Mutating a minibinder against a bacterial RidA family protein

The starting design is a 75-residue minibinder modelled against a bacterial RidA family protein.

Target: MKLEKDTRLFGVPWEDYPYVQASRVGETLYLSGQIAHDESGEIVGIGDMAAQMRQAYRNIGRLLAEYGASFDQIVDEMTFVTDMEAALACATEVRRDAYGGDPVVTSTLLQVAGLAFPDLLVEIRCTARLA

Starting design: SAKKKKAILKAIKKLFPDYSVTLYQFEENGKPVVSLSFYDAKDTGFNPKIVFAIDLPKDEFTLENAVKATLEALQ

The binder's first strand pairs with the target backbone at L9, and its first helix lies against target V12, E15 and E39. Its second strand and the following loop cover a helical target surface bearing R58, R62 and E66.

All structures and outcomes here are computed, not measured. Each mutant alters the baseline, the best binder so far, and its mutations are dropped unless stated otherwise.

Binder L23 grazes target F10, G11 and V12, while S37 hydrogen-bonds to target E66. Is L to Y at position 23, with S to N at 37, expected to increase affinity?

Prediction: No, a decrease is expected. Y23 rests on target G11 and N37 keeps the hydrogen bond, but binder K6 and I50 lose some packing. Either mutation could be responsible.

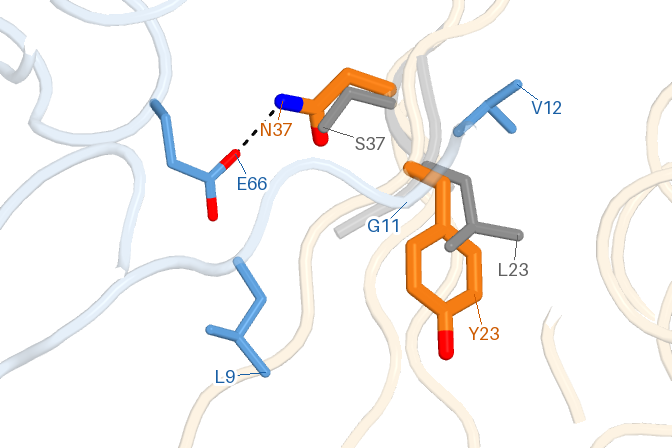
L to Y at 23 and S to N at 37, old side chains gray and new orange, with target L9, G11, V12 and E66 in blue. Dashes in these pictures mark polar contacts in a single prediction; the description keeps to bonds found in a majority of the models.

Binder K13 hydrogen-bonds to the backbone of target E39, and the T44 backbone to target R58. Does K to E at position 13, with T to D at 44, damage binding?

Prediction: It does; modelled binding suffers. Neither new residue holds a steady contact, and the binder shifts. Repulsion between E13 and target E39 may contribute.

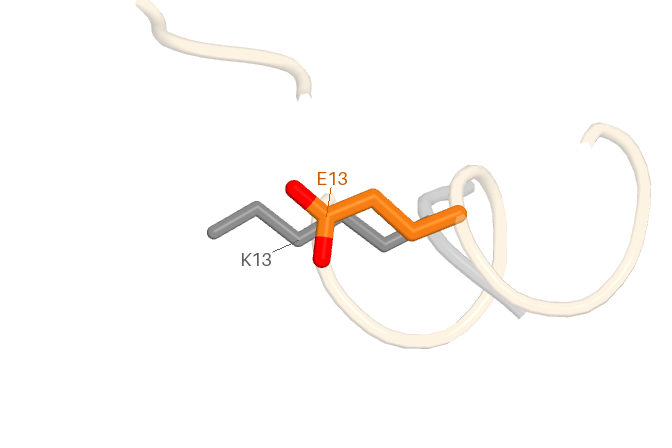
K to E at 13, with the old binder laid onto the new pose.

Binder S20 hydrogen-bonds to target E39 and R62, and F46 nestles among target R54, Y57, R58, F71, D97 and A98. With S to F at position 20 and F to L at 46, which way would binding move?

Prediction: Downward, most likely. F20 trades hydrogen bonds for packing, and the smaller L46 loses target Y57, R58 and F71. Both losses plausibly matter.

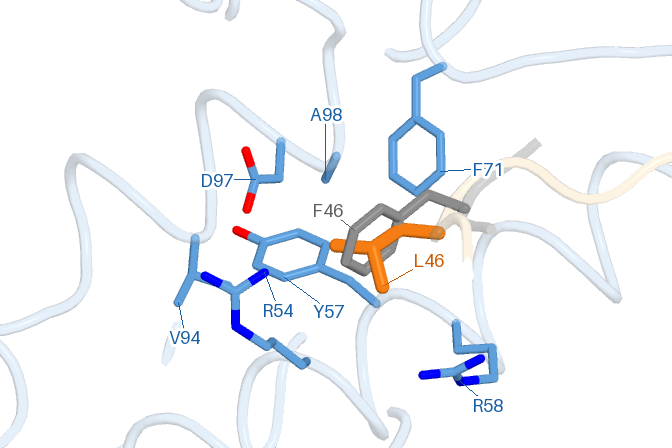
F to L at 46, among target R54, Y57, R58, F71, D97 and A98.

Binder K5 forms a salt bridge with target E15. Might K to L at position 5 make a poorer binder?

Prediction: No, similar binding is expected. Leucine lies against target V12 and E15, suggesting that packing can stand in for this bridge.

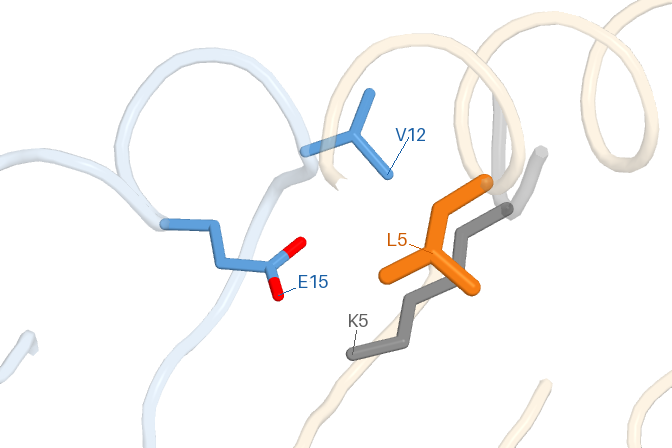
K to L at 5, with target V12 and E15.

Binder Y39 leans on target R62 and hydrogen-bonds to its backbone. Does Y to D at position 39 compromise recognition?

Prediction: Yes, predicted recognition is severely compromised. The binder can no longer be placed reliably. A short, charged side chain probably cannot replace the ring's broad surface.

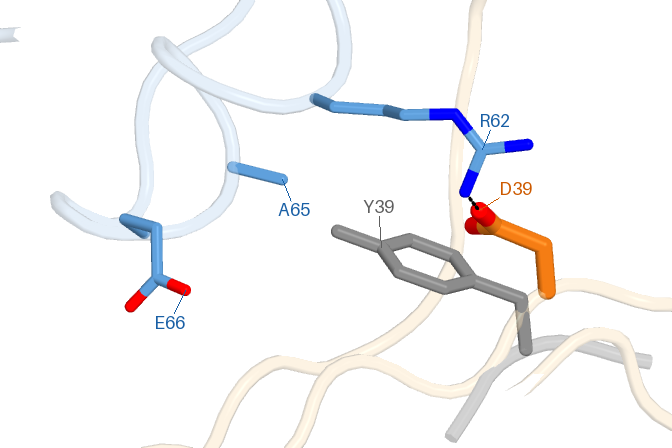
Y to D at 39, with target R62, A65 and E66.

Binder A2 brushes target E15 and D16, and Q25 pairs backbones with target L9. Is the interaction likely to be reinforced by A to Y at position 2 with Q to S at 25?

Prediction: No, it is likely left as is. Y2 only skims target V12, and S25 keeps the pairing, which needs no side-chain atoms.

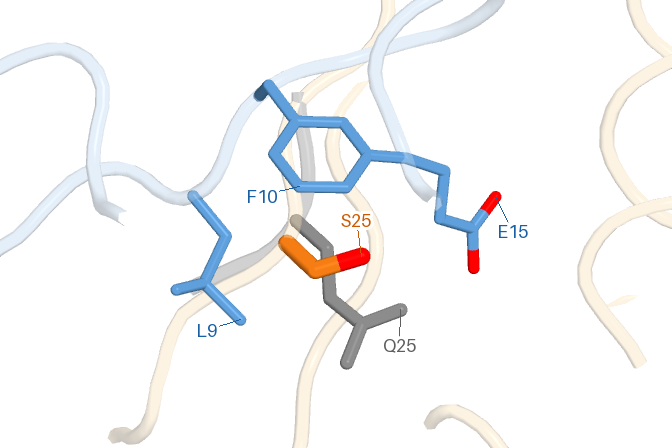
Q to S at 25, with target L9, F10 and E15.

Binder S35 has no steady partner, while Y39 sits on target R62. Should S to R at position 35, with Y to W at 39, increase affinity?

Prediction: Yes, an increase is expected, and both join the baseline. R35 forms a salt bridge with target E66, despite the nearby positive target R8, and W39 covers target R62 and A65. The charge pair, the larger ring or both may help.

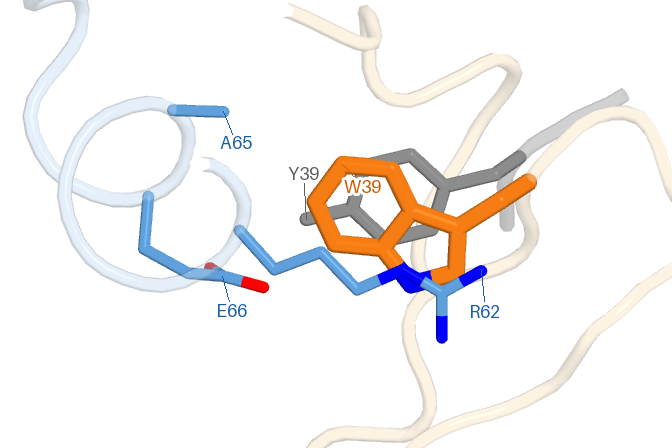
Y to W at 39, with target R62, A65 and E66.

Binder P48 now only grazes target G61, R62 and A65. Does P to E at position 48 damage binding?

Prediction: It doesn't; modelled binding improves, and E48 is kept. It lies against target R58 and R62 and forms salt bridges with both, so complementary charge is the likely reason.

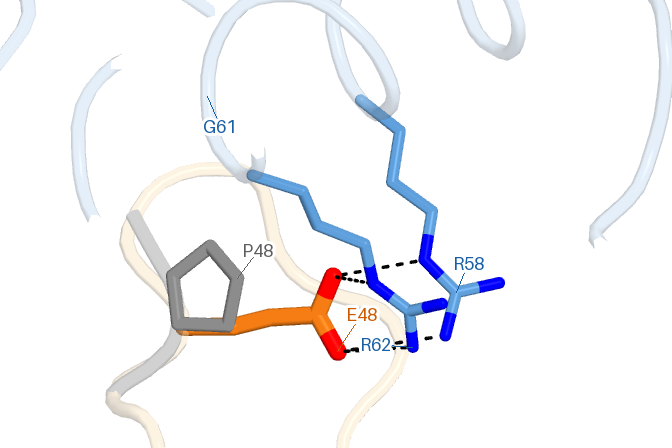
P to E at 48, with target R58, G61 and R62.

Binder I12 makes no lasting target contact, whereas Y24 touches target R8, L9, F10, L63 and E66. If the baseline acquires I to M at position 12 and Y to V at 24, where does binding go?

Prediction: Upward, most likely, and both carry forward. M12 also lacks a target partner, and V24 retains target R8, F10 and E66. The contacts do not explain the gain, though valine generally suits strands.

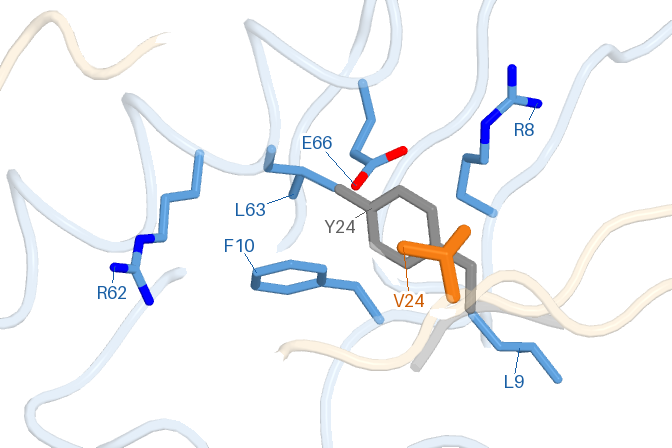
Y to V at 24, with target R8, L9, F10, L63 and E66.

Binder W39 covers target R62 and A65, and E48 bridges target R58 and R62. Might W to F at position 39, with E to I at 48, weaken binding?

Prediction: Yes, poorer binding is expected. F39 keeps the same partners, but I48 merely touches target R62. The lost salt bridges are the likelier cause.

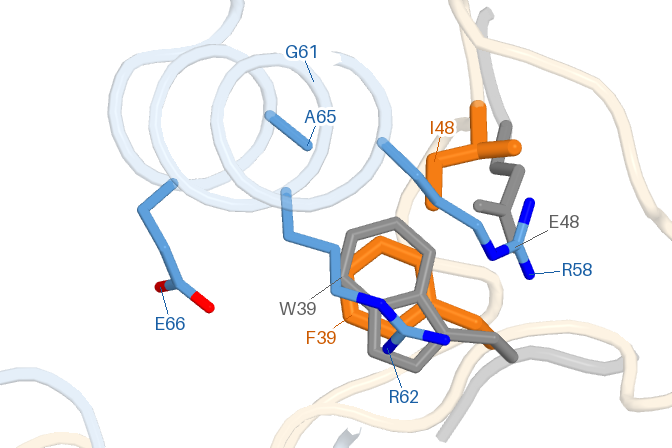
E to I at 48 and W to F at 39, with target R58, R62 and A65.

Binder S1 skims target E15, and N29 has no steady partner. Does S to G at position 1, with N to K at 29, compromise recognition?

Prediction: No, computed recognition is about the same. Both positions stay peripheral to the interface.

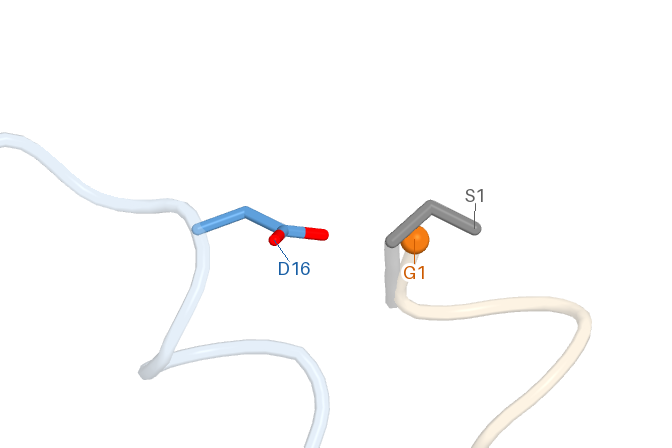
S to G at 1, with target D16.

Binder K13 now forms a salt bridge with target E39, while W39 covers target R62 and A65. Would K to Q at position 13, with W to I at 39, reinforce the interaction?

Prediction: No, it is expected to be badly undermined. Q13 loses target E39, and I39 loses target A65. Removing the charge and removing the ring may each contribute.

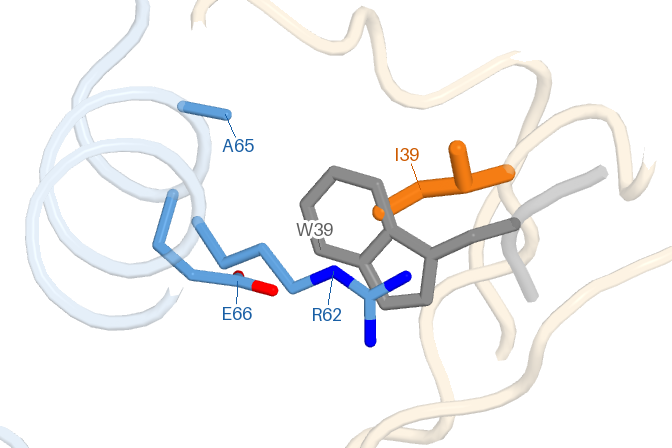
W to I at 39, with target R62, A65 and E66.

Binder T22 lightly touches target F10, E39, R62 and E66, and S37 hydrogen-bonds to that E66. Is T to D at position 22, with S to W at 37, expected to raise affinity?

Prediction: No, a large decrease is expected. D22 pairs with target R62 but approaches the negative target E39. W37 still bonds to target E66, while binder V24 and I50 lose touch with it. Repulsion and crowding are both plausible.

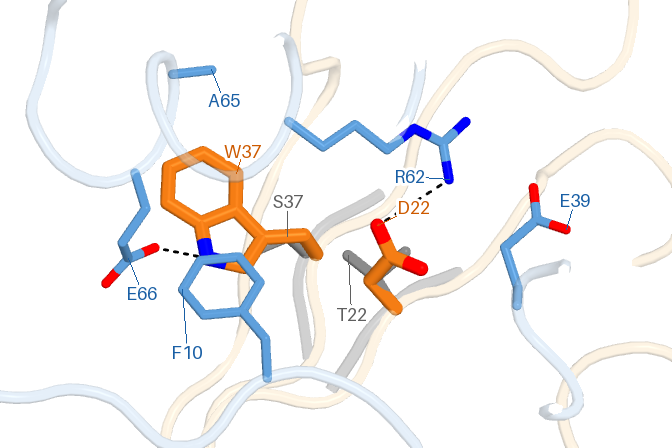
T to D at 22 and S to W at 37, with target F10, E39, R62 and E66.

Binder S1 brushes target E15, and E48 pairs with target R58 and R62. Does S to G at position 1, with E to Q at 48, harm binding?

Prediction: It does; modelled binding suffers. Q48 offers only a hydrogen bond to target R62. Since G1 is tolerated in an earlier mutant and glutamine resembles glutamate in shape, the missing charge is probably responsible.

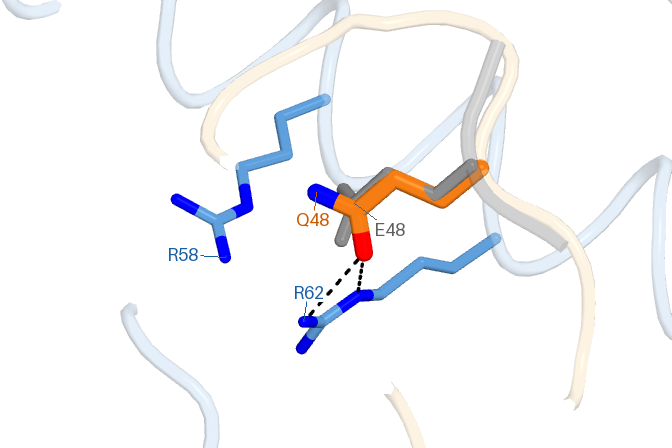
E to Q at 48, with target R58 and R62.

Binder L23 pairs backbones with target G11. With L to S at position 23, which direction would binding take?

Prediction: Downward, most likely. S23 keeps the pairing and touches target W14, but binder V24 and R35 lose their hold on target E66. A small polar residue may support the strand less well.

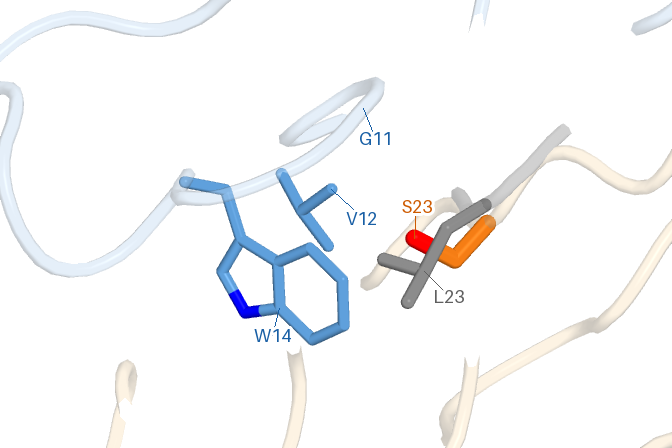
L to S at 23, with target G11, V12 and W14.

Binder E48 bridges target R58 and R62. Might E to W at position 48 give poorer binding?

Prediction: Yes, far poorer binding is expected. W48 spreads over target R58, G61 and R62 and hydrogen-bonds to the R58 backbone, which apparently cannot make up for the salt bridges.

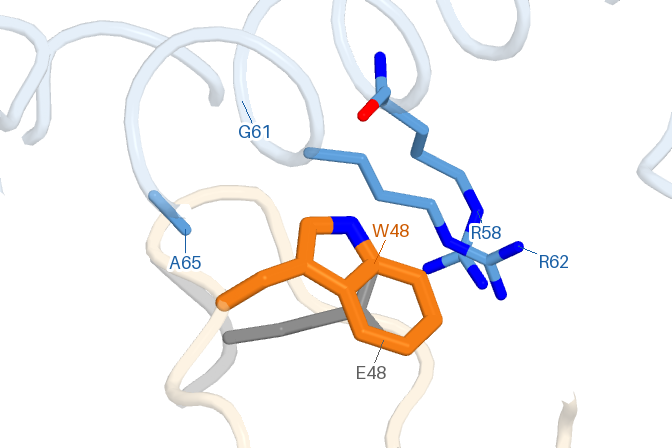
E to W at 48, with target R58, G61, R62 and A65.

Binder S1 grazes target E15, and E48 holds the same target arginines. Does S to N at position 1, with E to R at 48, compromise recognition?

Prediction: Yes, computed recognition falls sharply. N1 remains peripheral. R48 finds a salt bridge with target E39 but puts positive charge beside target R62, so the charge reversal is the probable cause.

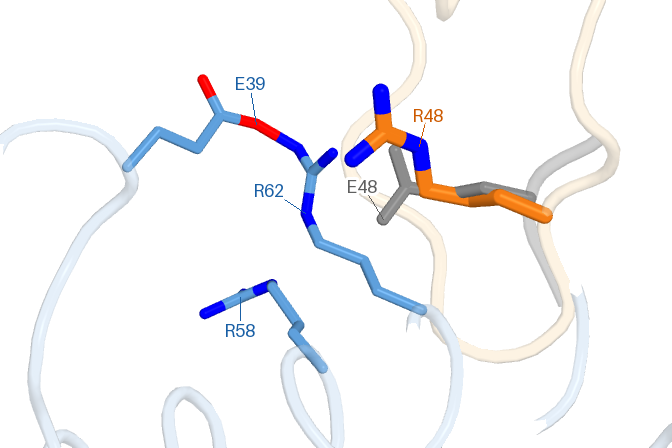
E to R at 48, with target E39, R58 and R62.

Binder K6 touches target V12 and forms a salt bridge with target E42, while L23 pairs with target G11. Is K to V at position 6, with L to V at 23, likely to reinforce the interaction?

Prediction: No, little change is expected. V6 keeps its packing without the bridge. V23 keeps the pairing and rests on target G11 and W14, perhaps preserving nonpolar support that serine lacks.

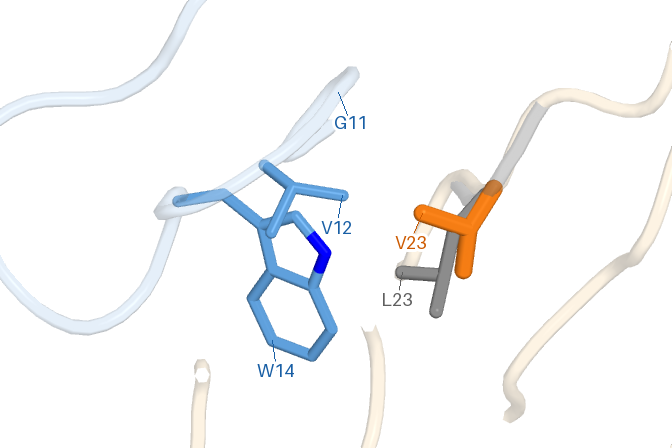
L to V at 23, with target G11, V12 and W14.

Binder S20 hydrogen-bonds to target E39 and R62, and V21 skims that E39. Should S to K at position 20, with V to I at 21, increase affinity?

Prediction: No, a decrease is expected. I21 changes little, but K20 loses the hydrogen bonds and is probably repelled by target R62. Binder K13 also loses its salt bridge.

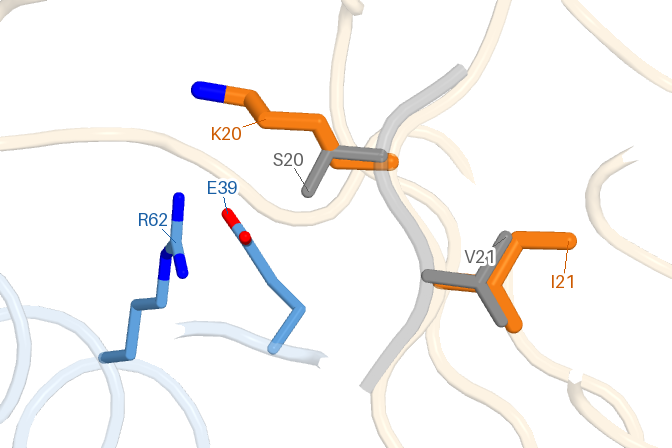
S to K at 20 and V to I at 21, with target E39 and R62.

The best design carries I to M at 12, Y to V at 24, S to R at 35, Y to W at 39 and P to E at 48. Its interface is modelled with confidence, and it is predicted to bind far better than the start.

Final design: SAKKKKAILKAMKKLFPDYSVTLVQFEENGKPVVRLSFWDAKDTGFNEKIVFAIDLPKDEFTLENAVKATLEALQ

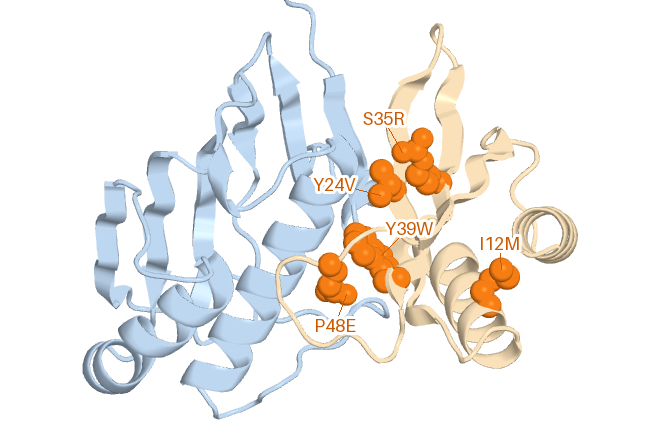
The final complex, target pale blue and binder pale orange, with mutated side chains as orange spheres.

The predictions favor a binder that complements target R58 and R62, with glutamate at position 48 and a large aromatic ring at 39. Around these, the best design buries F46 against the target's helices, pairs backbones through 23 and 25, meets target E66 with R35 and a small polar S37, and meets target E39 with K13 and S20. Aliphatic side chains appear to suit 23 and 24. Many of these preferences come from paired mutations and remain tentative, while positions 1, 2, 5, 6, 25 and 29 tolerate the changes tried.

The predictions most clearly disfavor removing or reversing the charge at 48, losing the ring at 39, and serine at 23. They also caution against bulk at 20 or 37, and against like charges beside target E39 or R62.